A Helical Minibinder Against an ArsR-Type Domain

The surface covered by the binder is a largely nonpolar patch, formed by helices near the two ends of the target chain and edged with polar side chains. It belongs to an HTH arsR-type domain-containing protein from Aquaspirillum sp. LM1. Every structure and every judgement of binding here comes from computation, not from experiment.

Target sequence: MNHNIVMKMFAALGQDSRLSIYQLVVEAGAAGLSAGKIGEHLTIAQTTLSFHLKELVHSGLLQSRQHGKFVIYTANPAALQTAIAFLSGLGTAPPEK

Starting binder sequence: SEEEFERMLERLFREAENGLSPTRRDLIRPMLEELKNDPELRRRVKRDFSRIAREFFPEINSEEEREIALRGFLVLMRLTRVELRERQ

This is the structural model for those sequences.
Amino acid sequence: MNHNIVMKMFAALGQDSRLSIYQLVVEAGAAGLSAGKIGEHLTIAQTTLSFHLKELVHSGLLQSRQHGKFVIYTANPAALQTAIAFLSGLGTAPPEK
Amino acid sequence: SEEEFERMLERLFREAENGLSPTRRDLIRPMLEELKNDPELRRRVKRDFSRIAREFFPEINSEEEREIALRGFLVLMRLTRVELRERQ
């Protein structure tokens, strides 16, 4: 198990803007969102957004794909599975009730 | 150290009271309430996070940077618990 990638996820999600971006893209589902749509929705300048998106992709939390001249971002389902495996090794269980 | 973890946690509690973003409020506040009300969970999280931070974040030398990582740790704990519940 690669603990380094999980640590990158912790660092990425600890910053307010990156957490908001991640949640917005998760809500968009498989269709994803372009950087322009993300910036418009969250009122984030594109230069700042580009930095945050690079961090989220490097952590594995987001994926990107080319769609024409636009880059589309989607949530990476493997990231959450990696986090589940890691936290299960720490003995954390789902909340009951 | 135990004192560093407690300082970071207290700061997070104060931030939660002062109006976290809606997203952080929904993801972080429930975990903070669990830690407040469950001393055994709090000790386990402190031990595991402190070990992880020491072993896997060698470039992180400030309490502020460790606090950011702690926030992310709590967010991921929340997200994994929700995912596991939905799969049942």
């Amino acid at each position: 198990m690669n603990h380094n990638i999980v640590m990158k996820m912790f660092a990425a999600l600890g910053q307010d803007s990156r957490l908001s971006i991640y949640q917005l893209v998760v809500e968009a589902g498989a269709a994803g969102l372009s950087a322009g749509k993300i910036g418009e929705h969250l009122t984030i300048a594109q230069t700042t957004l580009s930095f945050h998106l690079k961090e989220l992709v490097h952590s594995g939390l987001l994926q990107s794909r080319q769609h024409g001249k636009f880059v589309i971002y989607t949530a990476n389902p493997a990231a959450l599975q990696t986090a589940i495996a890691f936290l299960s090794g720490l003995g954390t269980a789902p909340p009951e009730k | 150290s135990e004192e560093e973890f407690e300082r970071m946690l207290e700061r997070l509690f104060r931030e939660a009271e002062n109006g976290l973003s809606p997203t952080r409020r929904d993801l972080i506040r429930p975990m903070l309430e669990e830690l407040k009300n469950d001393p055994e969970l709090r000790r386990r999280v402190k031990r595991d996070f402190s070990r992880i931070a020491r072993e896997f974040f060698p470039e992180i030398n400030s309490e502020e940077e460790r606090e950011i990582a702690l926030r992310g740790f709590l967010v991921l704990m929340r997200l994994t618990r929700v995912e596991l519940r939905e799969r049942q």

The binder has 88 residues. Its second helix lies against target D16, L19 and Q23, and its third against target H3, M7, F10, F86 and L90. Its fourth runs from target G14 across F10 and L13 to A83, I84 and L87. All edits are to the binder, and each variant is built on and compared with the template, meaning the best design so far.

With E55R, the modelled interface deteriorates sharply, and no reliable binding pose is predicted. Binder E55, in the third helix, has no lasting contact with the target, so the contacts do not explain the result. Reversing its charge may disturb the binder's own structure.

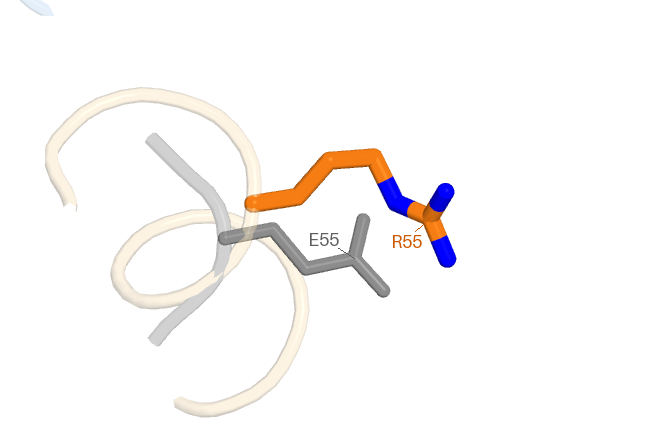
E55R, with no target residue near enough to draw; close-ups show the old side chain in gray, the new one in orange and target residues in blue. Dashes in these pictures mark polar contacts in a single prediction; a bond that most other predictions lack is treated as absent in the text.

I52N makes the modelled interface deteriorate severely. In the template, this third-helix isoleucine rests against target M7, F10 and F86, whereas the variant cannot be placed with confidence. Those nonpolar neighbours offer an amide little hydrogen bonding, so burying asparagine among them is probably costly.

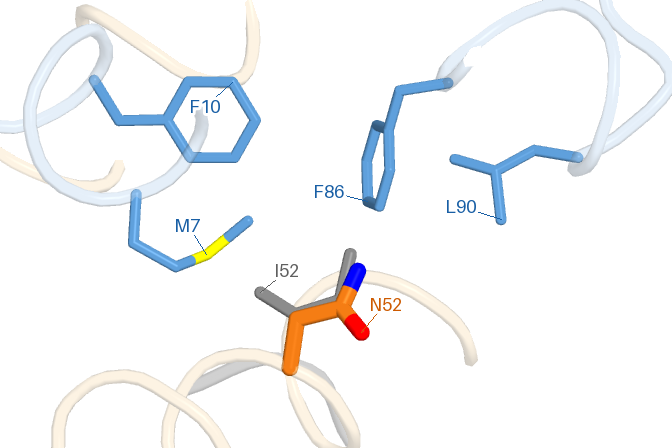
I52N overlaid on the template pose, beside target M7, F10, F86 and L90.

For L27Q+L76N, the modelled interface deteriorates greatly. Binder L27, in the second helix, lies against target L19 and Q23, while L76, in the fourth, nestles among target M9, F10, L13 and A83. With both leucines turned into amides, the pose becomes uncertain. Lost hydrophobic contact is a likely cause, although the two edits cannot be separated.

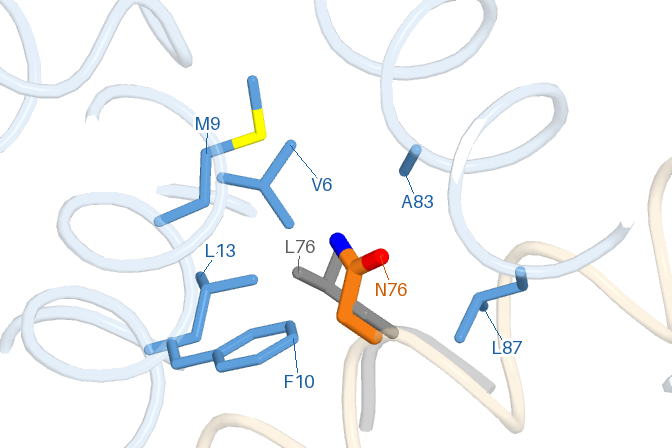
L76N overlaid on the template pose, among target M9, F10, L13 and A83.

Under F57W+G72L, the modelled interface deteriorates drastically, leaving no dependable pose. The binder's loop residue F57 originally touches target M7 and F10, and G72, in the fourth helix, only grazes target F10, L13 and G14. Both edits add bulk, and either could hold the two surfaces apart.

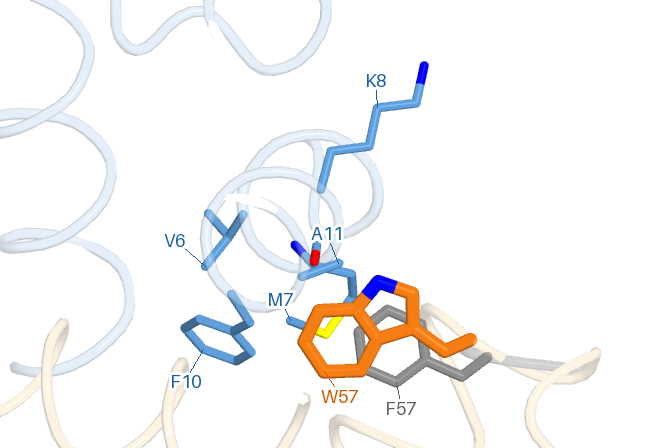
F57W overlaid on the template pose, near target M7, F10 and A11.

With R24M+F56Y, the modelled interface improves greatly. In the second helix, binder position 24 gives up a salt bridge to target D16 and instead lays methionine against target G14 and L19. In the third, Y56 keeps the ring contacts with target H3 and M7 and adds a hydrogen bond to H3. Binder S21 also reaches target D16, while L27 slips off target Q23. The added nonpolar packing and the new hydrogen bond could each contribute, and both edits enter the template.

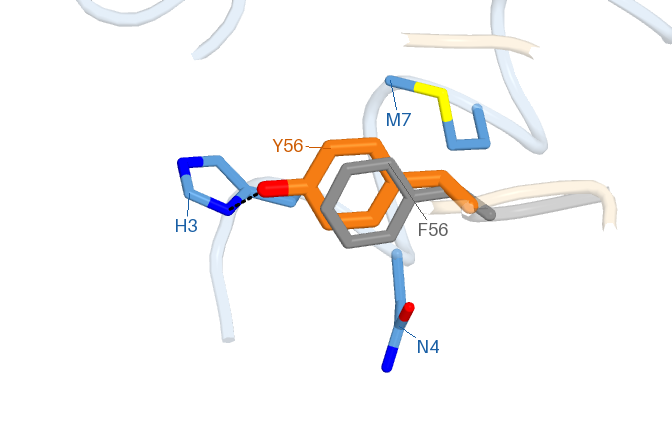
F56Y beside target H3, N4 and M7.

F73R+T80R causes the modelled interface to deteriorate steeply. In the binder's fourth helix, R73 still meets target F10 and L87, and R80 keeps target I84 while adding a hydrogen bond to S88. However, binder V75 loses target L13, and L76 loses target M9. Placing charges on this nonpolar face probably costs more than the hydrogen bond returns.

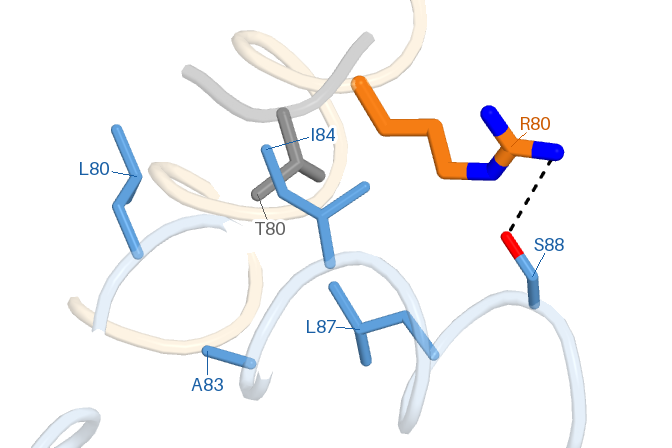
T80R near target A83, I84, L87 and S88.

With I68Q+M77I, the modelled interface deteriorates. These fourth-helix positions keep their partners, 68 against target G14 and 77 against target L87, so the contacts give no clear explanation. A more polar glutamine or a shorter, branched isoleucine might fit less well.

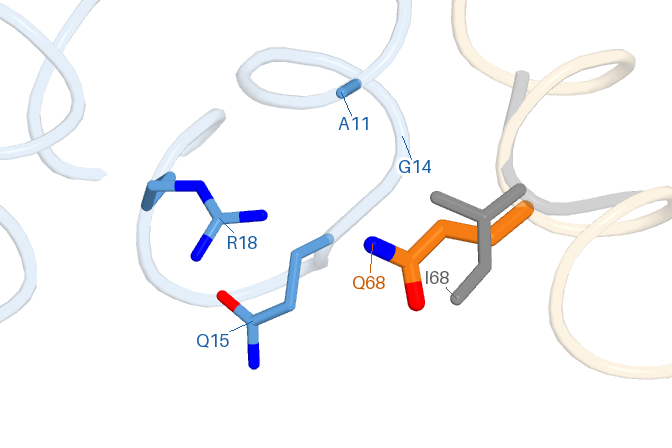
I68Q near target A11, G14, Q15 and R18.

Y56V+L76H is the next variant, and its modelled interface deteriorates severely, with no trustworthy pose. Valine lacks both the ring that lies on target H3 and M7 and the hydroxyl available for bonding to H3. Histidine brings a polar ring to the place where leucine meets target M9, F10 and L13. Either change could be responsible.

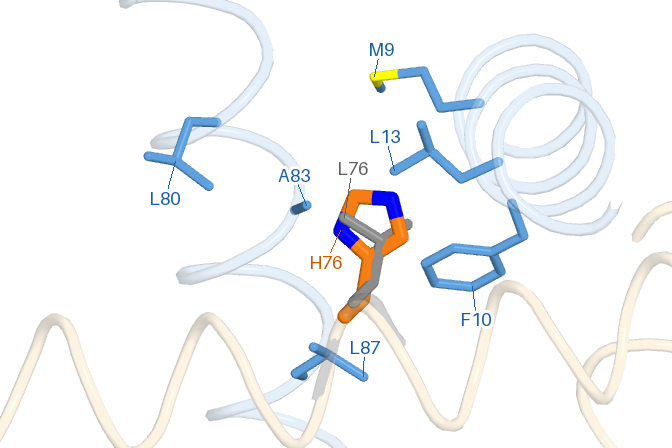
L76H among target M9, F10, L13, A83 and L87.

After A53M, the modelled interface deteriorates. Neither side chain at this third-helix position keeps contact with the target, and binder L27 even regains target Q23. The contacts do not account for the decline, though methionine may crowd the binder's own packing.

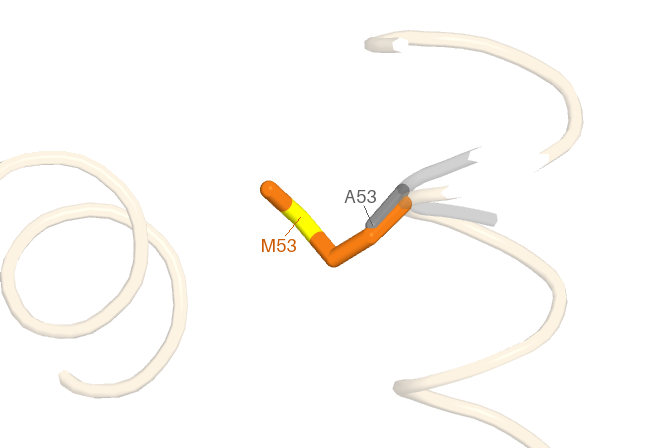
A53M, with no target residue close enough to be shown.

D48W+F57S leaves the modelled interface essentially unchanged. In the third helix, binder D48 only brushes target L90, whereas tryptophan spreads over target F86, G89 and L90. Meanwhile, serine at 57 gives up the contact with target M7. A gain may offset a loss, or neither may matter much, and the template is retained.

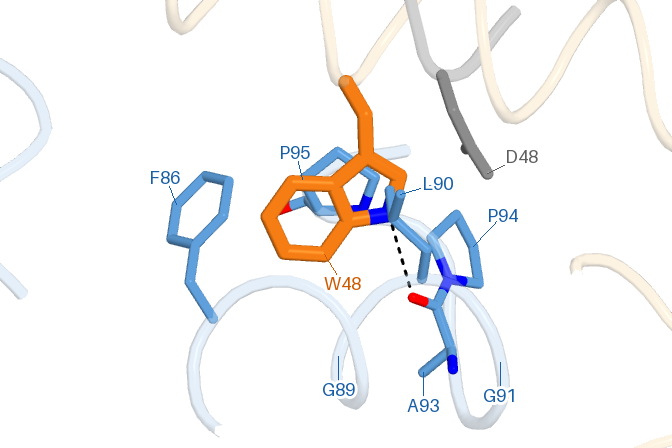
D48W near target F86, G89 and L90.

With A69R, the modelled interface improves. Alanine at this fourth-helix position scarcely reaches target F10, but arginine lies against both F10 and A11. Its long aliphatic stem plausibly supplies the packing while the charged tip stays in solvent. The edit joins the template.

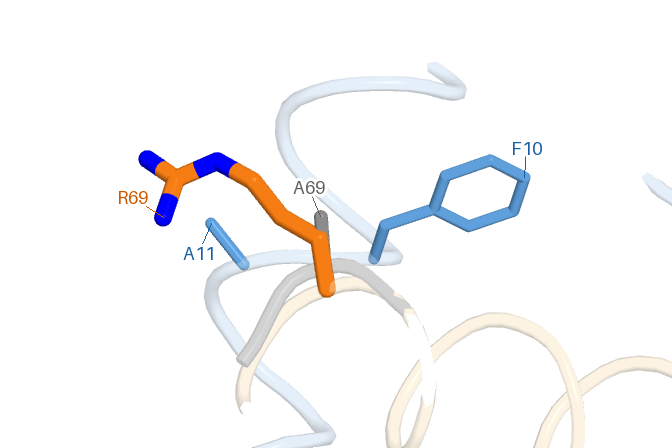
A69R beside target F10 and A11.

For L84I+R85E, the modelled interface holds about level. Near the end of the fourth helix, binder position 84 touches target I84 as either leucine or isoleucine, and position 85 makes no lasting target contact with either charge. Both sites appear tolerant, but neither edit is kept.

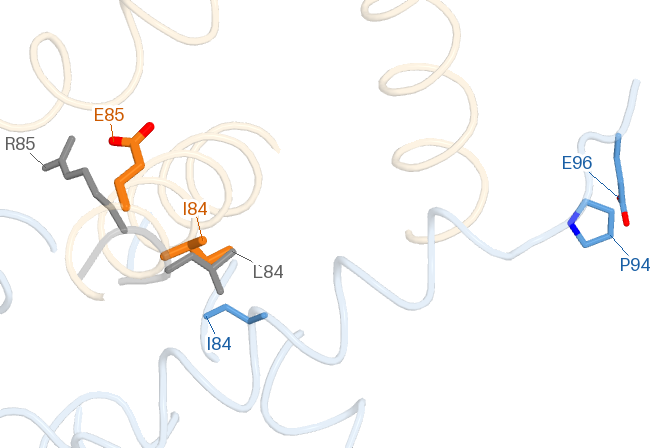
L84I+R85E near target I84, P94 and E96.

L27W+R44S makes the modelled interface deteriorate. Tryptophan stays on target L19 and replaces packing against Q23 with a hydrogen bond to it. Binder T23 also bonds to target S20, and M24 reaches target Q15, so additional contacts do not guarantee a better prediction. The large ring may fit awkwardly, or the binder may miss R44, a third-helix residue with no lasting target contact.

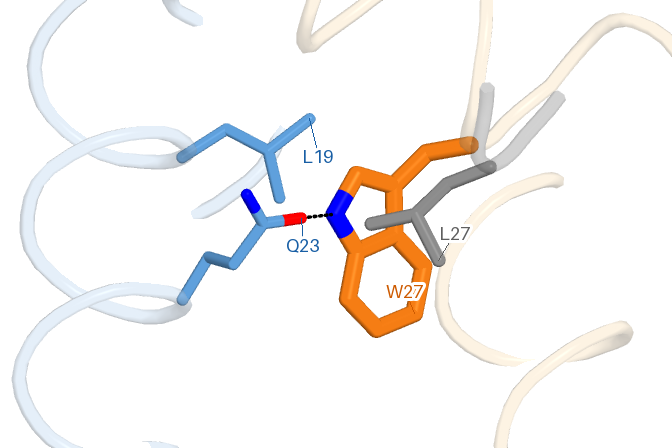
L27W against target L19 and Q23.

With M8L+L27I, the modelled interface improves. Binder position 8, in the first helix, stays clear of the target, and I27 meets target L19 and Q23 just as leucine does. Binder R69 even loses its packing against target A11, so the contacts leave the gain unexplained. A subtler fit at 27 or better internal packing at 8 is possible, and both edits pass into the template.

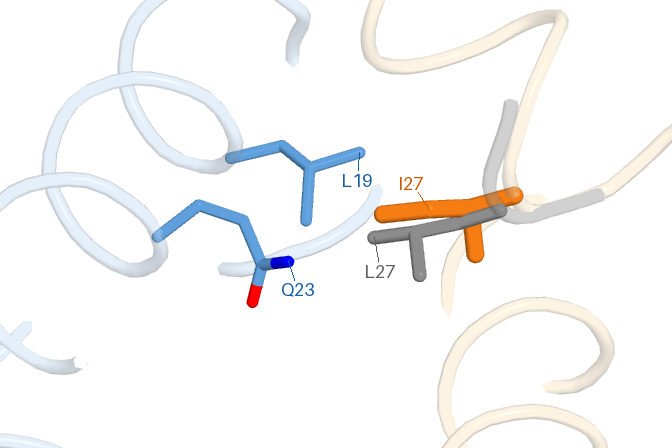
L27I against target L19 and Q23.

Under M24H+D48V, the modelled interface deteriorates. Histidine keeps target D16 and L19, trades G14 for Q15 and hydrogen-bonds to the backbone of target L13, while V48 still touches target L90. Binder R69 gains target A11, and V82 gains target I84 and L87. Against this, binder S21 loses a backbone hydrogen bond to target D16, R71 loses a salt bridge to the same residue, and T80 leaves target A83. Disruption around D16 may outweigh the gains, though neither edit is tested alone.

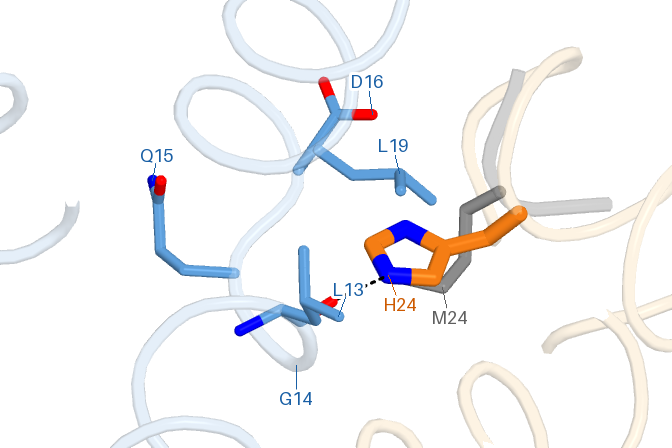
M24H among target L13, G14, Q15, D16 and L19.

I52M+L84I produces no appreciable change in the modelled interface and is not adopted. Methionine preserves the contacts with target M7, F10 and F86, losing only L90, and binder position 84 again stays on target I84. Set beside the asparagine variant, this suggests that nonpolar character matters more at 52 than exact shape.

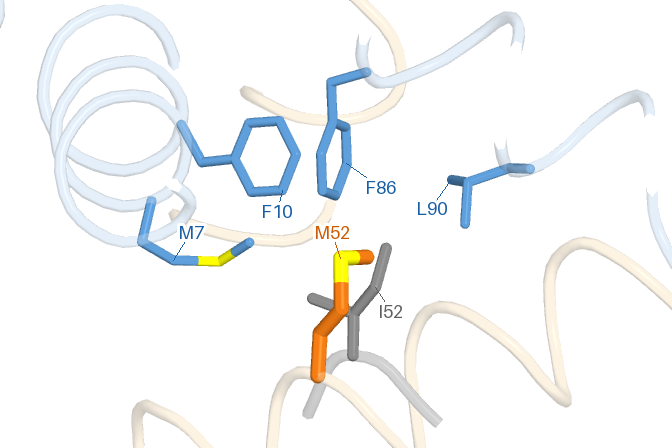
I52M among target M7, F10, F86 and L90.

With T80V, the modelled interface remains much the same, so the template stands. Valine resembles threonine in shape and touches the same target residues, A83, I84 and L87, which implies that the hydroxyl is dispensable. Elsewhere, binder M77 gains target L87, I52 loses target L90, and E83 loses its hydrogen bond to target Q81.

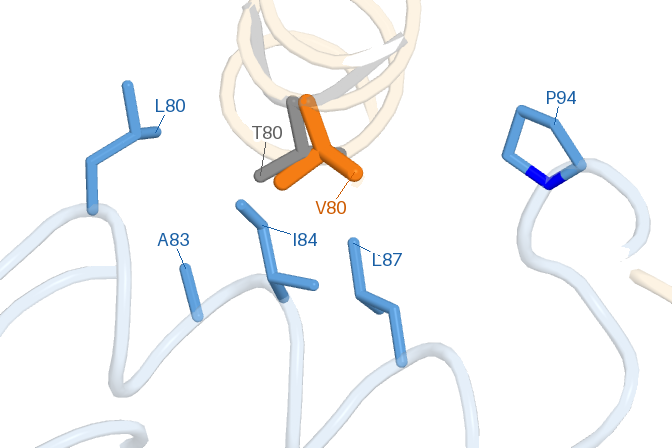
T80V beside target A83, I84 and L87.

For G72F+F73A, the modelled interface deteriorates drastically, and the binder has no reliable placement. The pair removes a ring that covers target F10, L87 and L90 and adds one where glycine skims target F10, L13 and G14. This could create a cavity at one site and a clash at the other.

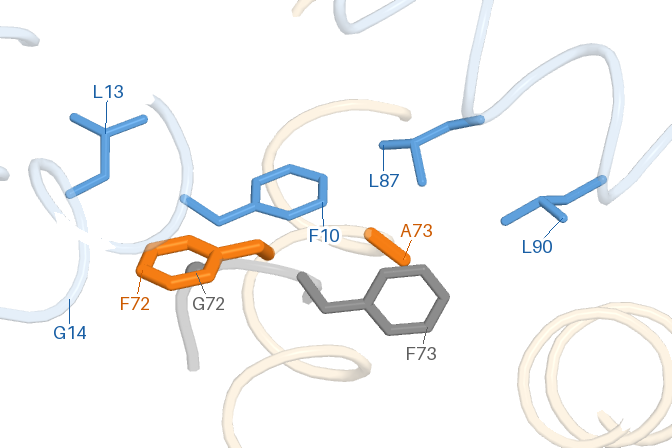
G72F+F73A near target F10, L13, G14, L87 and L90.

With R69S+G72H, the modelled interface deteriorates sharply and the pose is uncertain. In the template, binder R69 now only brushes target F10 and A11, so serine removes little direct contact. Histidine, like leucine and phenylalanine before it, adds bulk at 72. The shared pattern suggests that the helix needs to pass close to the target here, although each of these variants carries a second edit.

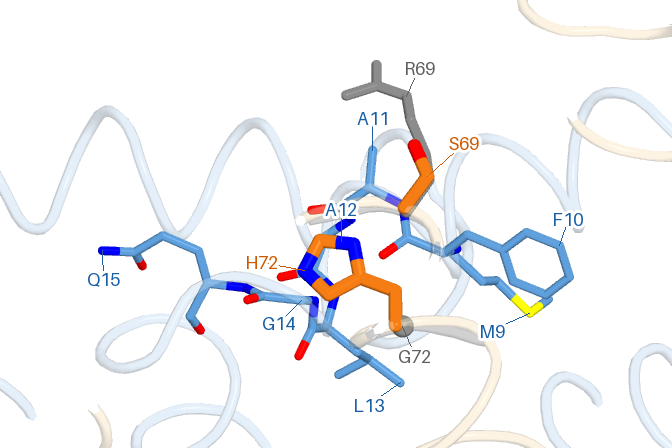
R69S+G72H overlaid on the template pose, near target F10, A11, L13 and G14.

The best design overall carries M8L+R24M+L27I+F56Y+A69R. Its modelled interface is greatly improved over the start and is predicted with confidence.

Final binder sequence: SEEEFERLLERLFREAENGLSPTMRDIIRPMLEELKNDPELRRRVKRDFSRIAREYFPEINSEEEREIRLRGFLVLMRLTRVELRERQ

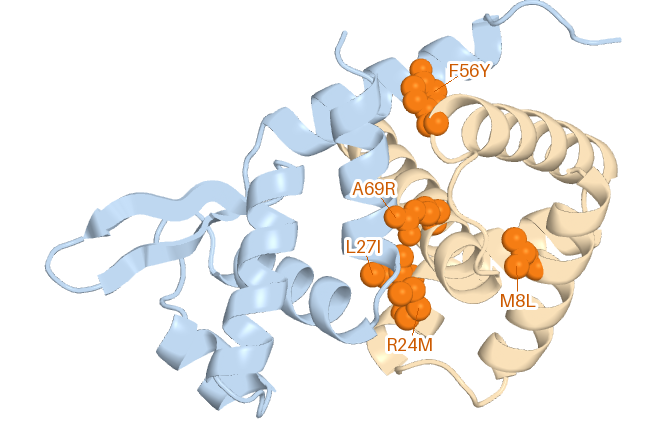
The final complex, with the target in pale blue, the binder in pale orange and side chains that differ from the start as orange spheres.

For this target, the predictions favor a nonpolar core of binder I52, F73, V75 and L76, covering target M7, M9, F10, L13, F86 and L87. Methionine also serves at 52, and glycine appears to suit the close approach at 72. Toward target A83 and I84, a compact threonine or valine fits at 80, and leucine or isoleucine at 84. On the other flank, the favored design places binder M24 and I27 against target L19.

Polar groups are favored at the rim. There, binder Y56 hydrogen-bonds to target H3, S21 and R71 engage target D16, and E83 and R87 bond to target Q81, although none of these bonds is tested in isolation. Arginine is preferred to alanine at 69, beside target F10 and A11.

The predictions argue against asparagine at 52, arginine at 55 and methionine at 53, the last two despite making no steady target contact. On the less direct evidence of paired edits, they also discourage polar or charged replacements at 73 and 76, stripping the ring from 56 or 73, arginine at 80, and bulky side chains at 72.